The target is methylated-DNA--[protein]-cysteine S-methyltransferase, a DNA repair protein, from an uncultured Helicobacter species.

Target sequence, possibly a single domain: MVLVKCVLTPIGKLYVGAENEQIVALDMSRLEGDEASNHPLLCEAARQLEAYFSKKLRTFSLPLNPSGSAFQKAVWRELCAIPYGEVRSYQEIACAVGNAKASRAVGNANNKNPLMIIVPCHRVLSHSYHTLGFSPKALGGYAFGLETKQYLLRLEGVL

Starting binder, a 119-residue nanobody numbered sequentially along its chain: ELQLVESGGGLVQAGGSLTVSCAASGFEFSEYLMGWSRQAPGKERELVAAIDPEGRTYYADTVKGRFTISRDNAKNTLYLQMNSLKPEDTAMYYCAKLDTSGGFGEWYWGQGTQVTVSG

Structure prediction before any mutation:
């Protein structure tokens, strides 16, 4: 059973989900499950999110279990390796997971990330950022909206 | 070599108190989120208490007000003081360390210490 906690943040309500002592979801949309948990893990996740938005935390330390294929999980692990305040292109992530020709598949996996922010898919941009800077075109898509992606990148000092 | 060694378990009467401890080695103890999970026969493992590197503590509703988690970073030791024990607290108690070295965080557990509360 998934336990859910709502966390108020500068980008609105976020919903954190836990199951089997692991964080399984972080989303802007309401999650199925029992709400308003005092579960120790959800409270710690909320504290880390608050610290992140206050610029007091750069690296999340939470037990994560995102559901997905082996390839999706490989991509998400590489996303977690992108340092705070840095970005990568989809092609750079494709190279890191061992298939330099898989940029589109990386983009699809990035879009399916169940753990926004904690698995930092907002740190992945179109390769064109190397030549076009951080224009909307170079930022690419984001499952949670371009405005949210811009906010997170600004918070981290990229923009 | 990472090790978590629990001790202090035993048989105790309902209403009694018991402290279990966890000697940790092989990592920089003060830097990690630590916790206590328990598992009774036929039940899922339950995280009952956690303590972060700054000393903030969190408790499951089933134990809040009765259990106290603490850490001694100088001795690399994690504690759980259990008061007002009930038969439903009977379980194997596991020291837990959050390991983040693999990209995703994972709990690493010790071998456990048995706590049995008789009515």
């Amino acid at each position: 059973m998934v336990l859910v906690k709502c966390v108020l943040t500068p980008i609105g309500k976020l919903y954190v989900g836990a199951e089997n002592e692991q964080i399984v979801a972080l989303d802007m949309s309401r999650l199925e499950g029992d709400e308003a948990s005092n579960h120790p893990l959800l409270c710690e996740a909320a504290r880390q999110l608050e610290a992140y938005f206050s610029k007091k935390l750069r690296t999340f330390s939470l037990p994560l279990n995102p559901s997905g294929s082996a390839f999706q999980k490989a991509v998400w692990r590489e996303l977690c390796a992108i340092p705070y305040g840095e970005v990568r292109s989809y092609q750079e992530i494709a190279c890191a997971v061992g298939n330099a020709k898989a940029s589109r598949a990386v983009g699809n996996a990035n879009n399916k990330n169940p753990l926004m922010i904690i698995v930092p898919c907002h740190r992945v941009l179109s390769h064109s950022y190397h030549t076009l800077g951080f224009s909307p075109k170079a930022l690419g898509g984001y499952a949670f909206g371009l405005e949210t992606k811009q906010y997170l990148l600004r918070l981290e000092g990229v923009l | 070599e990472l090790q978590l060694v629990e001790s202090g378990g035993g048989l105790v009467q309902a209403g009694g108190s018991l402290t279990v401890s966890c000697a940790a080695s092989g990592f920089e103890f003060s830097e990690y989120l630590m916790g206590w999970s328990r598992q009774a026969p036929g039940k899922e493992r339950e995280l009952v208490a956690a303590i972060d590197p700054e000393g903030r503590t969190y408790y499951a509703d089933t134990v809040k007000g009765r259990f106290t988690i603490s850490r001694d970073n100088a001795k690399n030791t994690l504690y759980l003081q259990m008061n007002s024990l009930k038969p439903e607290d009977t379980a194997m108690y596991y020291c837990a360390k959050l390991d983040t070295s693999g990209g995703f965080g994972e709990w690493y557990w010790g071998q456990g210490t048995q706590v049995t509360v008789s009515g």

The site on the target includes a helix bearing P40, C43, E44 and R47, and another bearing W76, R77 and C80. Loops contribute E21, N38 and a stretch from F60 to P66. All structures here, and all judgments of whether a mutation strengthens, weakens or preserves binding, are computed rather than measured. Each step mutates the best design so far, called the incumbent, and is compared with it.

Step 1 makes G103P in CDR3, and the variant looks like a better binder than the start in the prediction. Glycine only grazes the target's C80, whereas proline rests against its R77. The ring adds contact surface and restricts the backbone, either of which may help. P103 is carried forward.

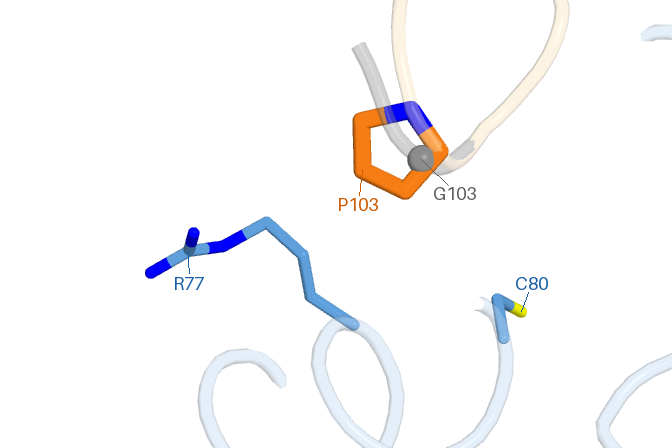
G103P beside target R77 and C80, with the old side chain gray, the new one orange and target residues blue. Throughout, dashed lines are the polar contacts of just the one model drawn; the text follows the consensus of the predictions, so the two can differ.

With R56Q in CDR2, step 2, the binder is expected to bind far less tightly. R56 lies against the target's R47 despite their like charges, as the flat ends of arginines can. Glutamine finds no steady contact, the pose shifts, and binder L33 leaves target E44. The arginine's packing apparently outweighs the repulsion, and R56 stays.

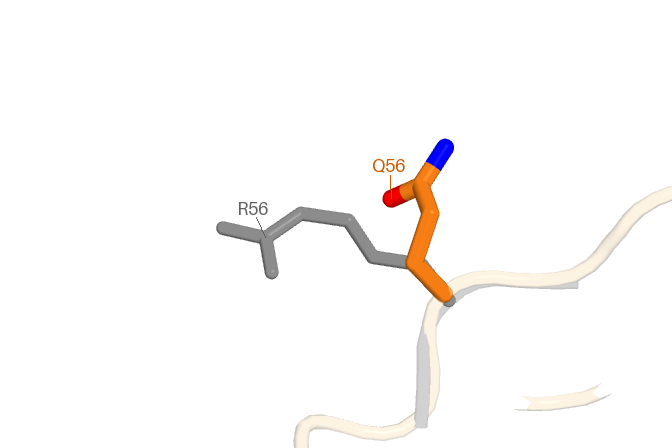
R56Q, with the old binder laid onto the new pose and no target residue close enough to draw.

Step 3 evaluates P103D in CDR3, which is predicted to bind more weakly than the incumbent. Aspartate still touches the target's R77, but two hydrogen bonds disappear elsewhere: binder G105 to target L62, and binder Y58 to target E44. A complementary charge seems a poor substitute for proline's hold on the loop.

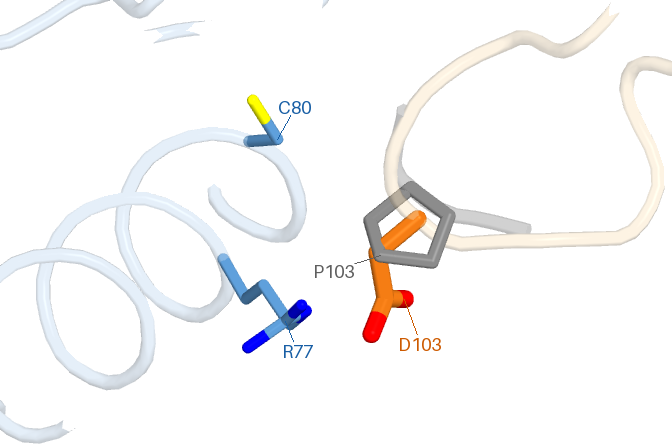
P103D beside target R77 and C80.

The W107F variant of step 4, also in CDR3, is modelled as a worse binder than the incumbent. Tryptophan lies against the target's E21 and P63 and hydrogen bonds to the E21 backbone. Phenylalanine, smaller and without a ring NH to donate, keeps only the P63 contact, which probably explains the decline.

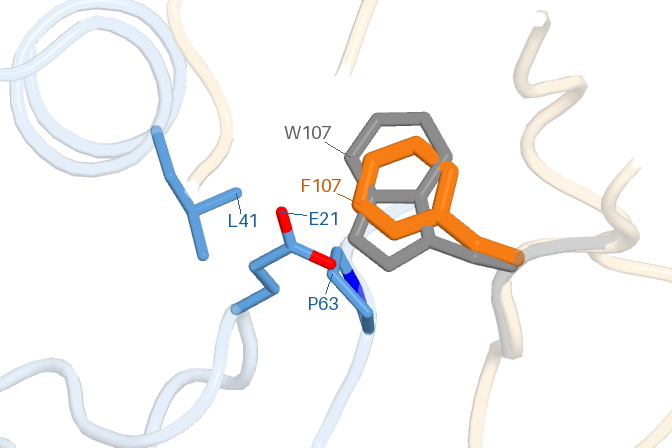
W107F among target E21, L41 and P63.

With R56N in CDR2, step 5, binding is expected to be far weaker. Like glutamine, asparagine gives up the contact with target R47, and the pose moves, separating binder L47 from target L41. Both neutral amides may simply be too short to replace arginine.

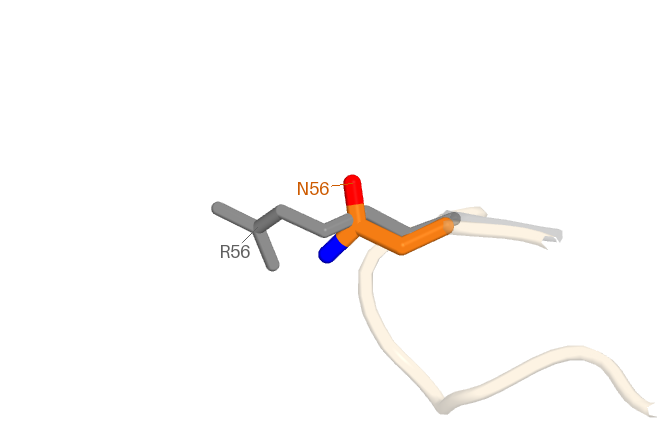
R56N, with the old binder superimposed on the new pose and no target residue within drawing range.

Step 6 tests F104M in CDR3, and predicted binding falls below the incumbent's. The phenyl ring nestles among the target's L64, P66, W76, R77 and C80, a largely nonpolar patch where loop meets helix. Methionine loses these contacts and merely brushes target S61. Hydrophobicity alone seems insufficient here, and the patch may need a broad, rigid ring.

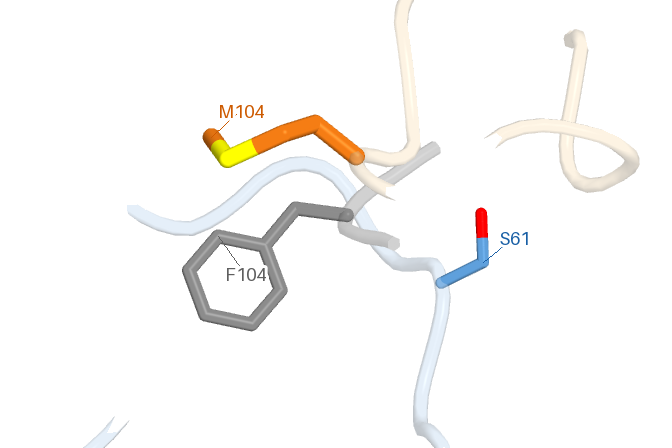
F104M near target S61, with the old binder laid onto the new pose.

In step 7, the CDR3 variant G105A looks, by computation, like a far worse binder. Glycine forms backbone-to-backbone hydrogen bonds with the target's L62 and L64. Alanine touches target S61 and L62 but makes neither bond, and the neighboring binder F104 loses target P66 and W76. The added methyl group appears to disturb both the backbone pairing and the ring next door.

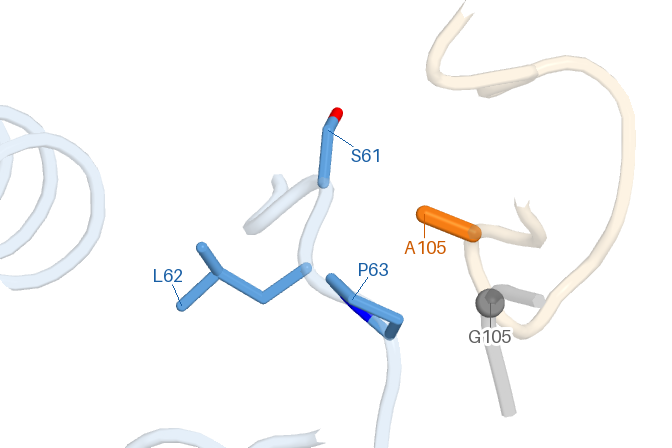
G105A beside target S61, L62 and P63.

With P103T in CDR3, step 8, the binder is expected to bind less tightly. Threonine keeps the contact with target R77, yet the backbone bond from binder G105 to target L62 is lost, as it is with aspartate. Since all three side chains reach R77, proline's advantage probably lies in shaping the loop.

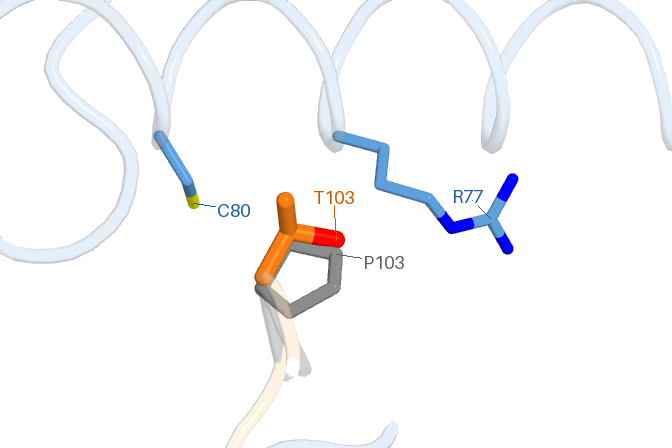
P103T beside target R77 and C80.

Step 9 evaluates G105H in CDR3, which is predicted to bind more strongly than the incumbent. Histidine preserves the backbone pairing with target L64, hydrogen bonds to the backbone of target L62 and leans on target S61. Binder T100 lets go of S61, but binder F104 gains its own backbone bond to L64. The position therefore has room for a side chain, and alanine's trouble is more likely the lost pairing than its bulk. H105 joins P103 in the incumbent.

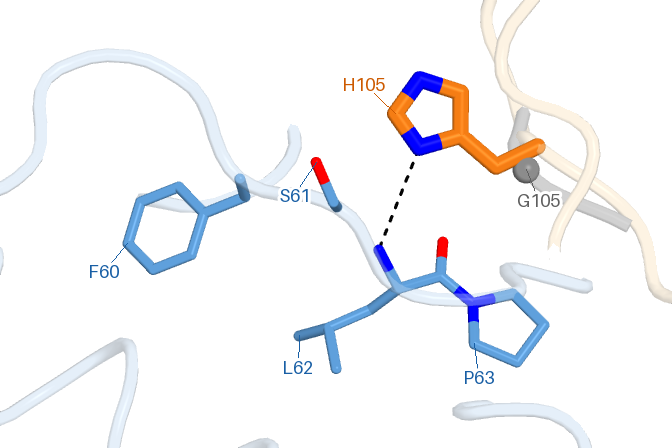
G105H along target F60, S61, L62 and P63.

The D52N variant of step 10, in CDR2, is modelled as a better binder than the incumbent. Aspartate forms a salt bridge with the target's R47 but sits close to its negatively charged E44. Asparagine, similar in size and neutral, settles against E44 and hydrogen bonds to it. Trading repulsion for a bond seems worth losing both the salt bridge and the bond from binder H105 to target L62. N52 is carried forward.

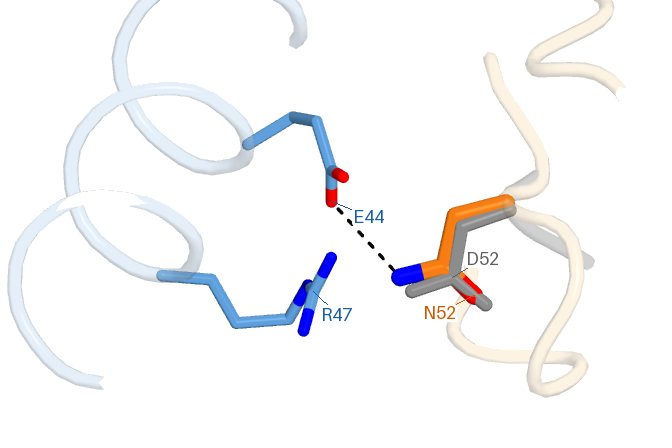
D52N beside target E44 and R47.

With Y58W in CDR2, step 11, weaker binding is expected. Tyrosine covers the target's P40, C43 and E44 and hydrogen bonds to E44. Tryptophan does all of this and also reaches target R47, so the contacts do not explain the result. Y58 stays.

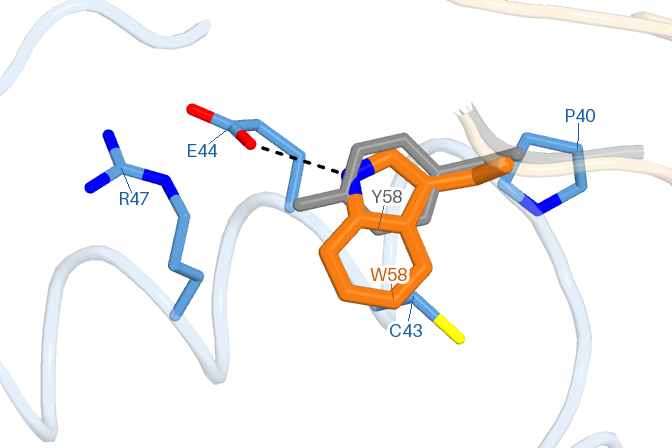
Y58W against target P40, C43, E44 and R47.

Step 12 tests E28T in CDR1, which is predicted to bind about as strongly as the incumbent. Neither residue makes lasting contact with the target, so removing the charge presumably matters little to the interface. The mutation is not kept.

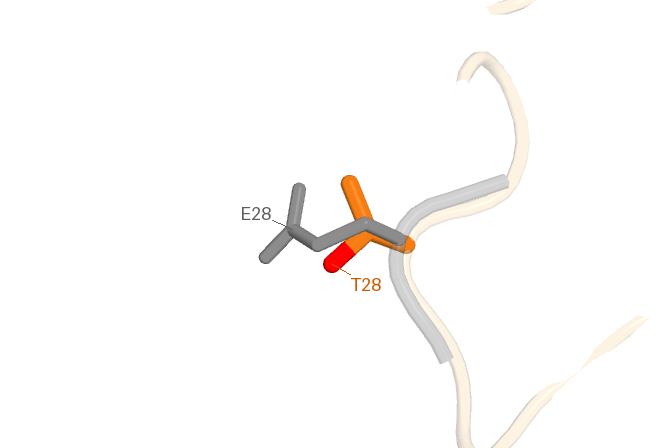
E28T, with no target residue close enough to draw.

In step 13, the CDR2 variant N52H looks like a far worse binder in the prediction. Asparagine fits against target E44, whereas the histidine variant cannot be placed on the target with confidence. The larger ring may crowd this spot, but there is no reliable structure to confirm it.

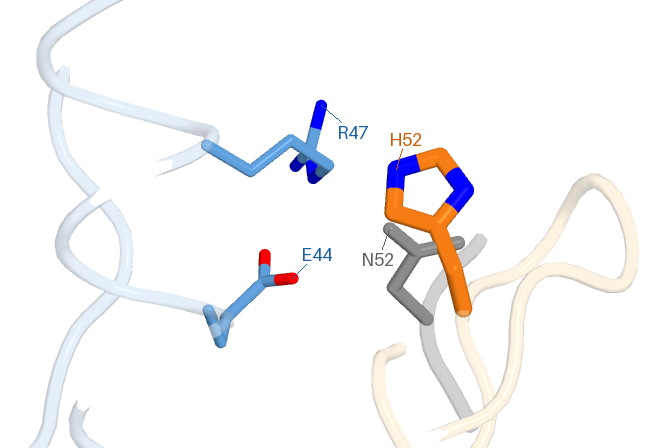
N52H near target E44 and R47.

With W107H in CDR3, step 14, the binder is expected to bind much less tightly. Histidine bonds to the target backbone at N20 instead of E21, and touches E21 and Q22 while leaving P63. Contacts rearrange widely: some appear, but binder L47 loses its backbone bond to target E21, and binder E54 its salt bridge with target R47. Together with W107F, this suggests that the site needs tryptophan's reach as well as its hydrogen bond donor.

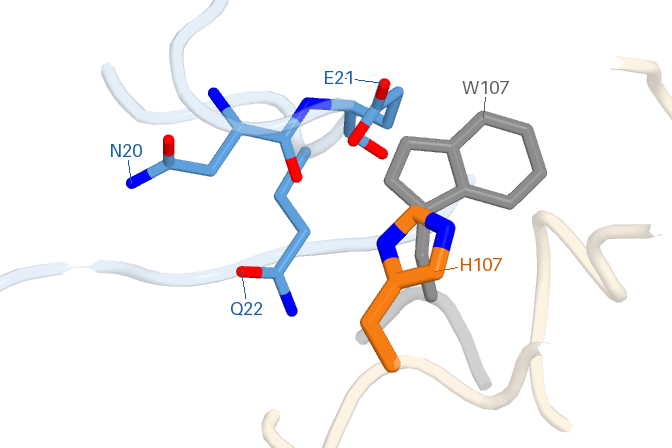
W107H near target N20, E21 and Q22, with the old binder laid onto the new pose.

Step 15 evaluates Y59M in CDR2, and computed binding is about the same as the incumbent's. Both side chains only skim the target's N38 and P40, consistent with a tolerant position at the rim. Y59 is retained.

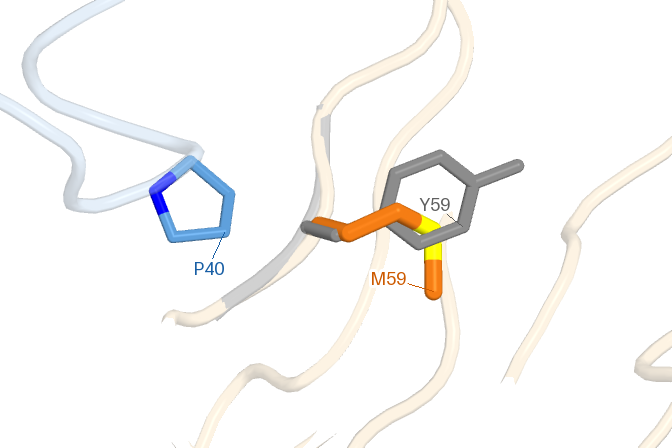
Y59M near target P40.

The best design overall carries G103P, G105H and D52N, and is predicted to bind far better than the start.

Its sequence: ELQLVESGGGLVQAGGSLTVSCAASGFEFSEYLMGWSRQAPGKERELVAAINPEGRTYYADTVKGRFTISRDNAKNTLYLQMNSLKPEDTAMYYCAKLDTSGPFHEWYWGQGTQVTVSG

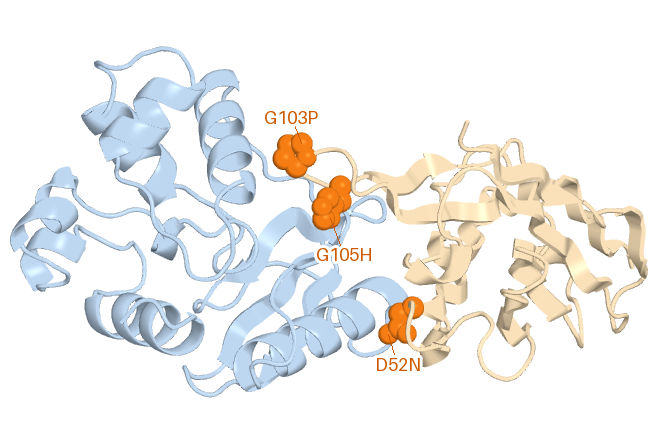
The final complex, with the target pale blue, the binder pale orange and side chains that differ from the start as orange spheres.

The predictions favor a binder whose CDR3 pairs with the target backbone at L64. In that CDR they favor proline at 103 against target R77, phenylalanine at 104 in the patch around target W76, histidine at 105 beside target S61, and tryptophan at 107 spanning target E21 and P63. In CDR2, facing the target's E44 and R47, they favor a compact neutral amide at 52, a long arginine at 56 and tyrosine at 58. Binder framework residues, including L47 and D61, add contacts around target E21 and N38, though no step tests them, and binder positions 28 and 59 tolerate the replacements tried.

The predictions disfavor shortening R56 to an amide, enlarging the residues at 52 or 58, replacing P103 with a small polar residue, placing alanine at 105, and giving up the ring at 104 or shrinking it at 107. Nearby like charges are best judged individually, since removing one improves predicted binding at binder position 52 but greatly weakens it at 56, where the packing is lost as well.